Researcher: The target is a DUF2314 domain-containing protein from the PVC group, possibly just one domain of it: MAESQSPVNPETDAPTAEAKQAALFKQFEKTLTNAEMTGQFTIVGKEVPPIKESYTIHSVKKMSQSDYWVFTARIKYGKKDITLPMPLQVKWAGNKPVIYLNNVTIPGLGTFSSYTVIDGDKYAGTWQHGDVGGHMFGTITPSRQKASAPKAE

The starting design is a 68-residue minibinder: MKDKEKVEKMLEKYFNMPVFKEFVEEFKKEYKKLNKKERKKLIKKYFGSYDGFDVDELFDIFEKLLGN

Modelled complex:
Amino acid sequence: MAESQSPVNPETDAPTAEAKQAALFKQFEKTLTNAEMTGQFTIVGKEVPPIKESYTIHSVKKMSQSDYWVFTARIKYGKKDITLPMPLQVKWAGNKPVIYLNNVTIPGLGTFSSYTVIDGDKYAGTWQHGDVGGHMFGTITPSRQKASAPKAE
Amino acid sequence: MKDKEKVEKMLEKYFNMPVFKEFVEEFKKEYKKLNKKERKKLIKKYFGSYDGFDVDELFDIFEKLLGN
Repeated sequence: MAESQSPVNPETDAPTAEAKQAALFKQFEKTLTNAEMTGQFTIVGKEVPPIKESYTIHSVKKMSQSDYWVFTARIKYGKKDITLPMPLQVKWAGNKPVIYLNNVTIPGLGTFSSYTVIDGDKYAGTWQHGDVGGHMFGTITPSRQKASAPKAE
Repeated sequence: MKDKEKVEKMLEKYFNMPVFKEFVEEFKKEYKKLNKKERKKLIKKYFGSYDGFDVDELFDIFEKLLGN
């Protein structure tokens, strides 16, 4: 008895795990393409109010051979204004991505750990730099520069 | 004042970090396939106008670091 039958119908028996994953990856890229992450961070052990933060993400692209994603982000630090591709791991808790910085050295900035969940238009997580660390959280919105830029071709 | 040697050293360190190996290998492969104009676009896509350096200044650095 032949067992080689595969559905040829484009409506398939059910979405495969691969198809569901591809949809999640596409949505993740869309959420973080030309996006601004705006929020606050805390410092554990300090009695100070949360401190404002903002990150501009130009693009996110998955690497072909790993769970690393390239985050092309604009970093403003002192007088520096640079865009730098940052390959970071992304792990998935069901359909929610977790951005993984695990002792990642960023030349010129230092060594950081951060574990941040993205939930729709919100983010929340932790950060660590040496002996100092805390929490970070905020919202994800379209970048104002993208929103005002014409779609020139 | 711009310091080309500091930027070159920072980018050299970036391209030699083990944690970035997969991206660096893919970037180098793409860079090698491209002509001069396309290489400048690739540099601008990922590194922008780095710290006041225009794309032509960055191109000279990338050619030194990645040109073989």

Where does it sit?

Modeller: Against target strands and neighbouring loops. Binder Y14, F20, F23, Y46 and F47 cover a largely nonpolar patch around target V70, L84, P85 and P87, with polar contacts at the edges. Every structure and binding effect here is computed, not measured.

Researcher: What happens with Y to F at position 14 and E to D at position 22 of the binder?

Modeller: The variant ranks worse, and its placement is uncertain. Binder Y14 hydrogen-bonds to the target P85 backbone, and E22 to target S66 and the Q65 backbone. Removing a hydroxyl and shortening the acid could disturb both sites.

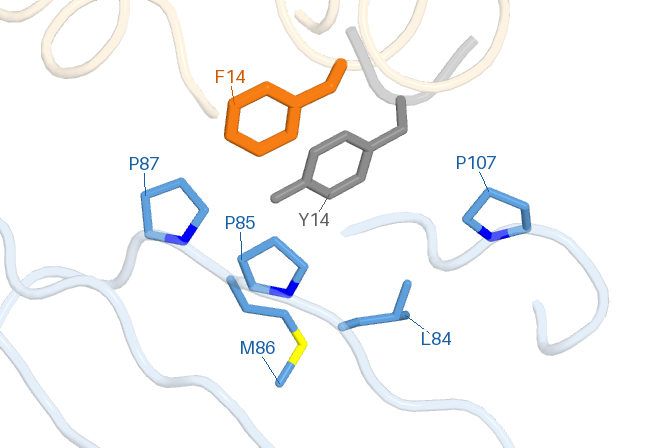
Y to F at position 14 near target L84, P85 and P107, with the old side chain gray, the new one orange and target residues blue. The close-ups each come from a single predicted structure, whose polar contacts are dashed; a bond that most other predictions lack is treated as absent in the text.

Researcher: And E to D at position 22 with E to Y at position 26?

Modeller: Predicted affinity is lower, with no reliable pose. Both glutamates, on binder helix 2, lie against target M63, and E26 hydrogen-bonds to target S64. A shorter acid and a bulky ring may fit this loop poorly.

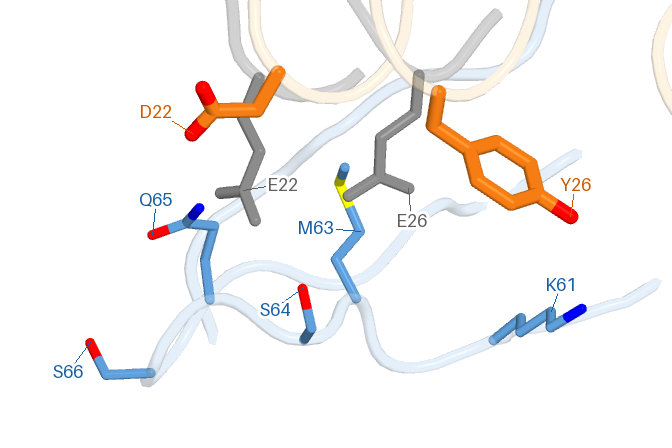
E to D at position 22 and E to Y at position 26, beside target M63, S64, Q65 and S66.

Researcher: How about F to V at position 23 and S to D at position 49?

Modeller: That is computed to be unfavorable, and the binding mode is unresolved. Binder F23 spans target M63, V70, P85 and P87, probably too much surface for valine. Binder S49 grazes target D81, so aspartate there might add repulsion.

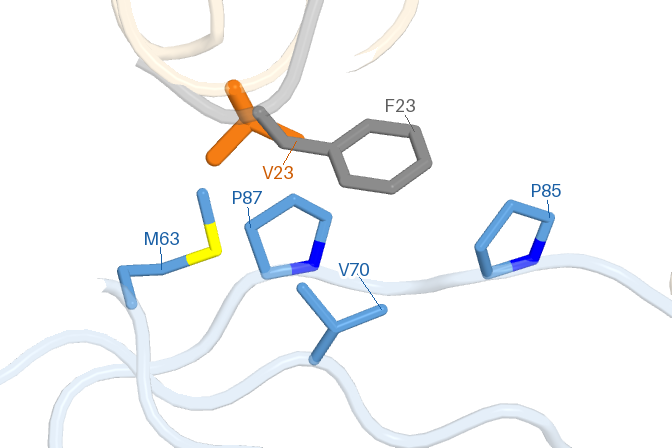
F to V at position 23, overlaid on the parent pose, with target M63, V70, P85 and P87.

Researcher: F to V at position 20, together with F to L at position 47?

Modeller: It ranks worse, without a dependable placement. Binder F20 rests on target P87 and V104, and F47 on target L84 and P85. Both swaps stay hydrophobic but give up rings, which often stack well against proline.

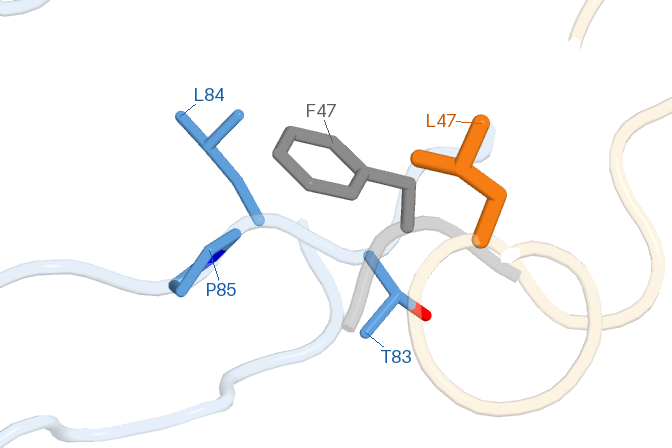
F to L at position 47, overlaid on the parent pose, with target T83, L84 and P85.

Researcher: What about E to K at position 26 and Y to F at position 46?

Modeller: Predicted affinity is lower, and the pose is doubtful. Lysine reverses the charge where binder E26 bonds to target S64. Phenylalanine keeps the ring that binder Y46 sets against target P85, so that contact suggests no obvious penalty.

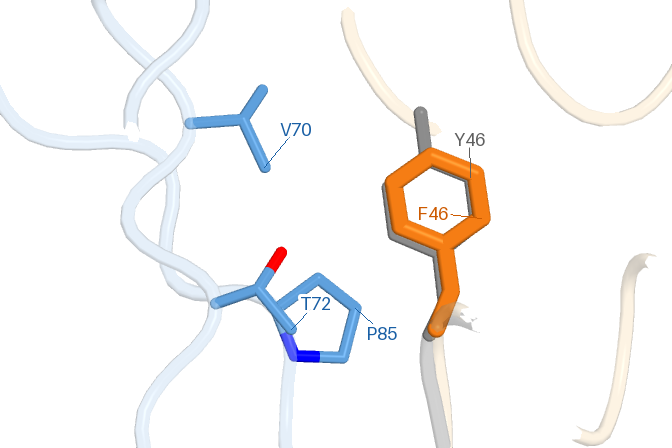
Y to F at position 46, overlaid on the parent pose, with target V70, T72 and P85.

Researcher: Y to D at position 14 plus F to A at position 23?

Modeller: This ranks far worse, with no trustworthy pose. Both binder rings contact target P85 in the parent sequence. Replacing them with a charge and a methyl group probably strips much of the hydrophobic interface.

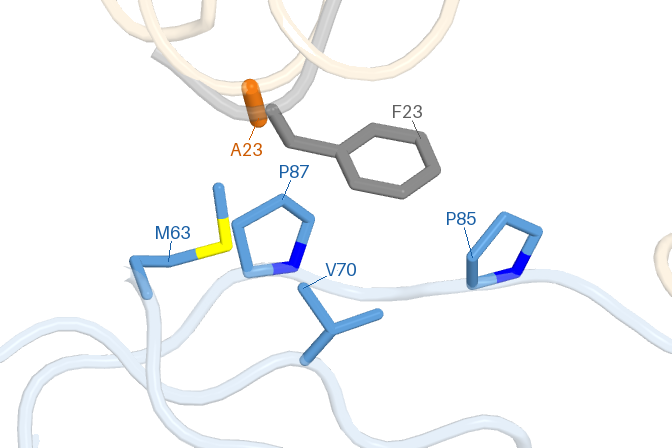
F to A at position 23, overlaid on the parent pose, with target M63, V70, P85 and P87.

Researcher: And E to D at position 22 with F to T at position 47?

Modeller: The pair is computed to be unfavorable, its placement unclear. Small, polar threonine seems a poor cover for target L84 and P85, and aspartate may miss the bonds to target Q65 and S66.

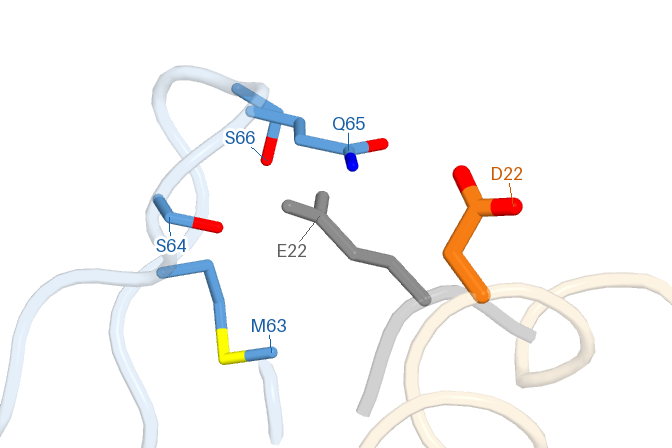
E to D at position 22, overlaid on the parent pose, with target M63, S64, Q65 and S66.

Researcher: E to T at position 22 and Y to W at position 46?

Modeller: The variant ranks worse and has no well-defined pose. Threonine lacks glutamate's reach toward the target loop, while tryptophan may be too bulky beside target P85. Either could be responsible.

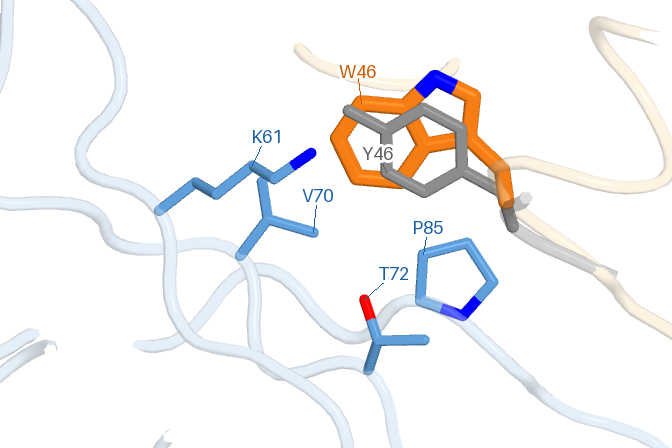
Y to W at position 46, with target K61, V70, T72 and P85.

Researcher: How does E to H at position 26 fare with D to S at position 51?

Modeller: Predicted affinity is lower, and the geometry is uncertain. Serine cannot form the salt bridge from binder loop residue D51 to target K80, and histidine may not reproduce the bond to target S64.

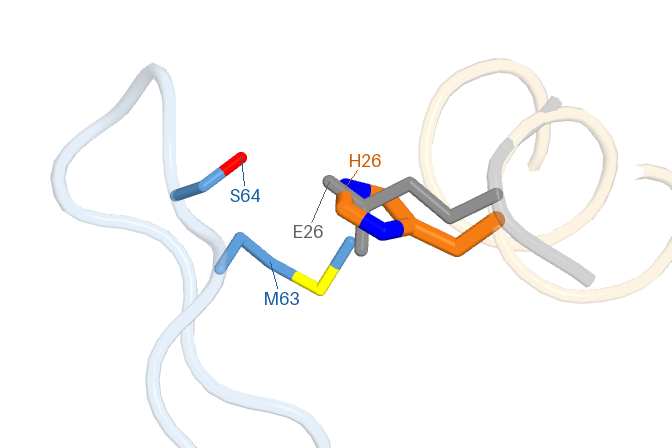
E to H at position 26, overlaid on the parent pose, with target M63 and S64.

Researcher: What about V to A at position 7 and K to F at position 45?

Modeller: That ranks far better and becomes the parent sequence. On binder helix 3, K45 only brushes target T72, whereas F45 nestles against target H58, T72, A147, S148 and A149. Position 7 has no lasting target contact either way, so the ring is the likelier cause, though the swaps aren't separated. The pose also shifts: binder Y14 gains target P107 as binder K13 loses it, and binder V19 reaches target P87.

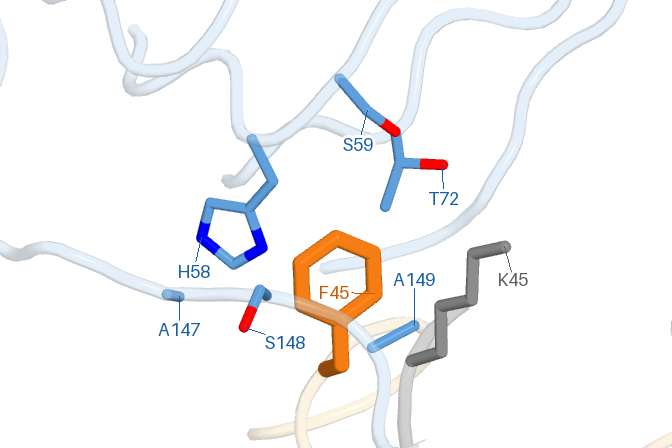
K to F at position 45, with target H58, T72, A147, S148 and A149.

Researcher: From there, M to E at position 17 and V to L at position 19?

Modeller: Predicted affinity is much lower, with no credible placement. Binder V19 fits against target Y68 and P87, where leucine might crowd. Binder M17 only skims P87, but glutamate would bring charge near that nonpolar surface.

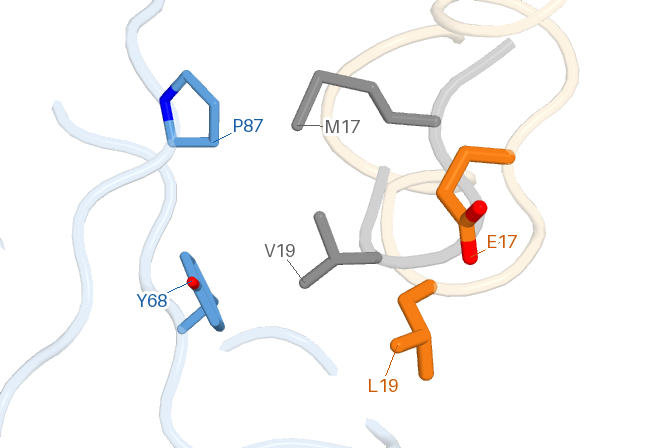
V to L at position 19 and M to E at position 17, with target Y68 and P87.

Researcher: K to E at position 41 with F to L at position 47?

Modeller: This is computed to be strongly unfavorable, and the pose is unreliable. Binder K41 leans on target P150, perhaps through its long hydrocarbon stem, which glutamate shortens. Leucine again removes the ring over target L84 and P85.

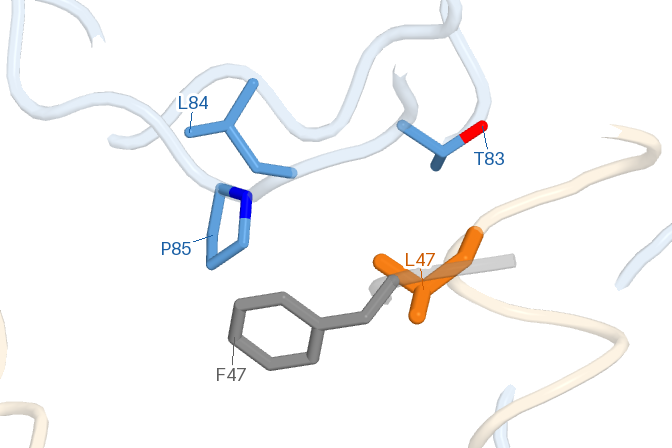
F to L at position 47, overlaid on the parent pose, with target T83, L84 and P85.

Researcher: And E to D at position 22 with L to G at position 42?

Modeller: It ranks far worse, in a shifted pose. Binder E22 now hydrogen-bonds to target S64; aspartate keeps that bonding but loses the packing against target M63 and S64. Glycine gives up binder L42's contact with target P150, scarcely reaches target A149, and may loosen helix 3. Binder K41 loses P150 too.

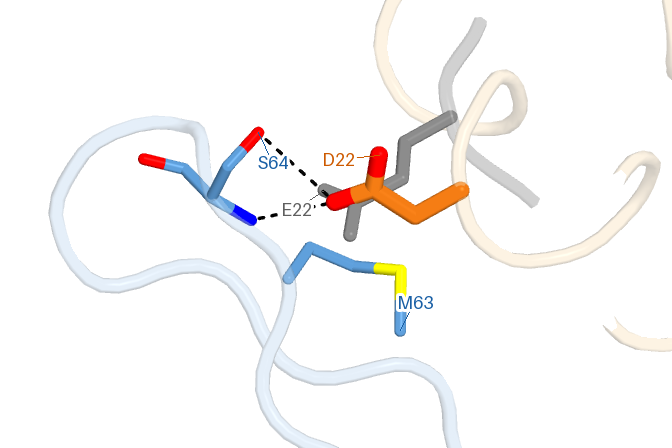
E to D at position 22, with target M63 and S64.

Researcher: How about F to M at position 47 and S to Y at position 49?

Modeller: Predicted affinity is far lower, and the binder sits differently. Binder M47 meets target P107 instead of L84 and P85, while Y49 loses serine's contact with target D81 and finds no stable replacement. The ring at 47 may help hold the pose, or the loop may not accommodate tyrosine.

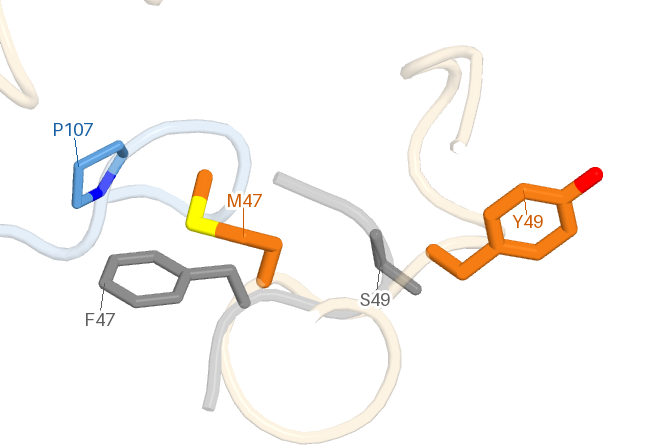
F to M at position 47 and S to Y at position 49 near target P107, with the old binder overlaid on the new pose.

Researcher: F to M at position 20 and S to G at position 49?

Modeller: This ranks better and is the new parent sequence. Binder M20 keeps target P87 but gives up V70 and P85, and G49 only grazes target D81 and I82. Binder Y50 gains target L84, while binder Y14 loses it and the salt bridge to target K80 drops out. Glycine may let the loop settle, but these contacts don't clearly explain the gain.

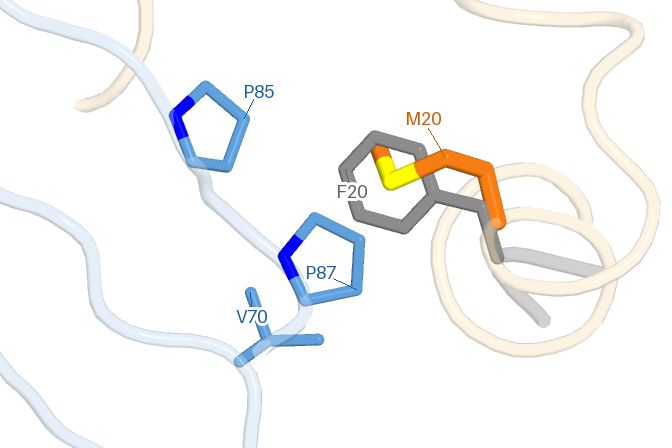
F to M at position 20, with target V70, P85 and P87.

Researcher: What about F to Y at position 45 and L to I at position 65?

Modeller: Predicted affinity is higher, so both swaps stay. Binder Y45 keeps the ring's contacts and the backbone hydrogen bond to target H58, and adds a bond to target S59. The hydroxyl plausibly explains the gain, though binder I65, which like leucine has no persistent target contact, could act indirectly.

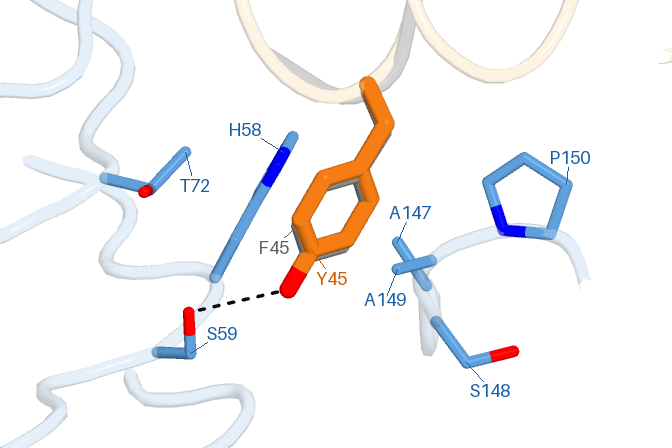
F to Y at position 45, with target H58, S59, T72 and A147 to P150.

Researcher: Which design comes out best overall?

Modeller: That last variant, which carries A7, M20, Y45, G49 and I65. It ranks far better than the start, with a confidently predicted interface.

Its sequence is: MKDKEKAEKMLEKYFNMPVMKEFVEEFKKEYKKLNKKERKKLIKYYFGGYDGFDVDELFDIFEKILGN

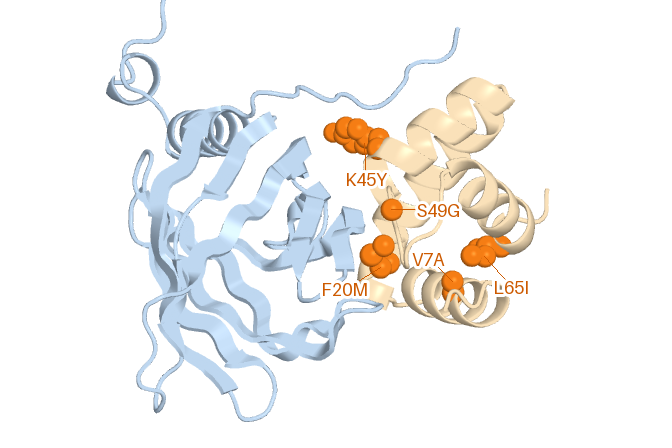
The final complex, with the target pale blue, the binder pale orange and side chains that differ from the start as orange spheres.

Researcher: So what does this target want from a binder?

Modeller: The predictions favor aromatic cover around target P85, from binder Y14, F23, Y46 and F47, with V19 and M20 against target P87 and Y50 against target I82, L84 and P107. They favor a ring at binder position 45, between target H58, T72 and A147 to A149, preferably tyrosine to reach target S59. Binder K41 and L42 supply hydrocarbon against target P150.

At the edges, binder E22 bonds to target S64, and binder D51 again pairs with target K80. Backbone hydrogen bonds join binder Y46 and G48 to target L84 and T83, beside the flexible binder G49.

The predictions disfavor variants that shrink the binder rings at 14, 23 or 47, shorten E22, put glycine at 42, or place acids near the target's prolines. Because every variant carries paired swaps, each single-position preference remains an inference.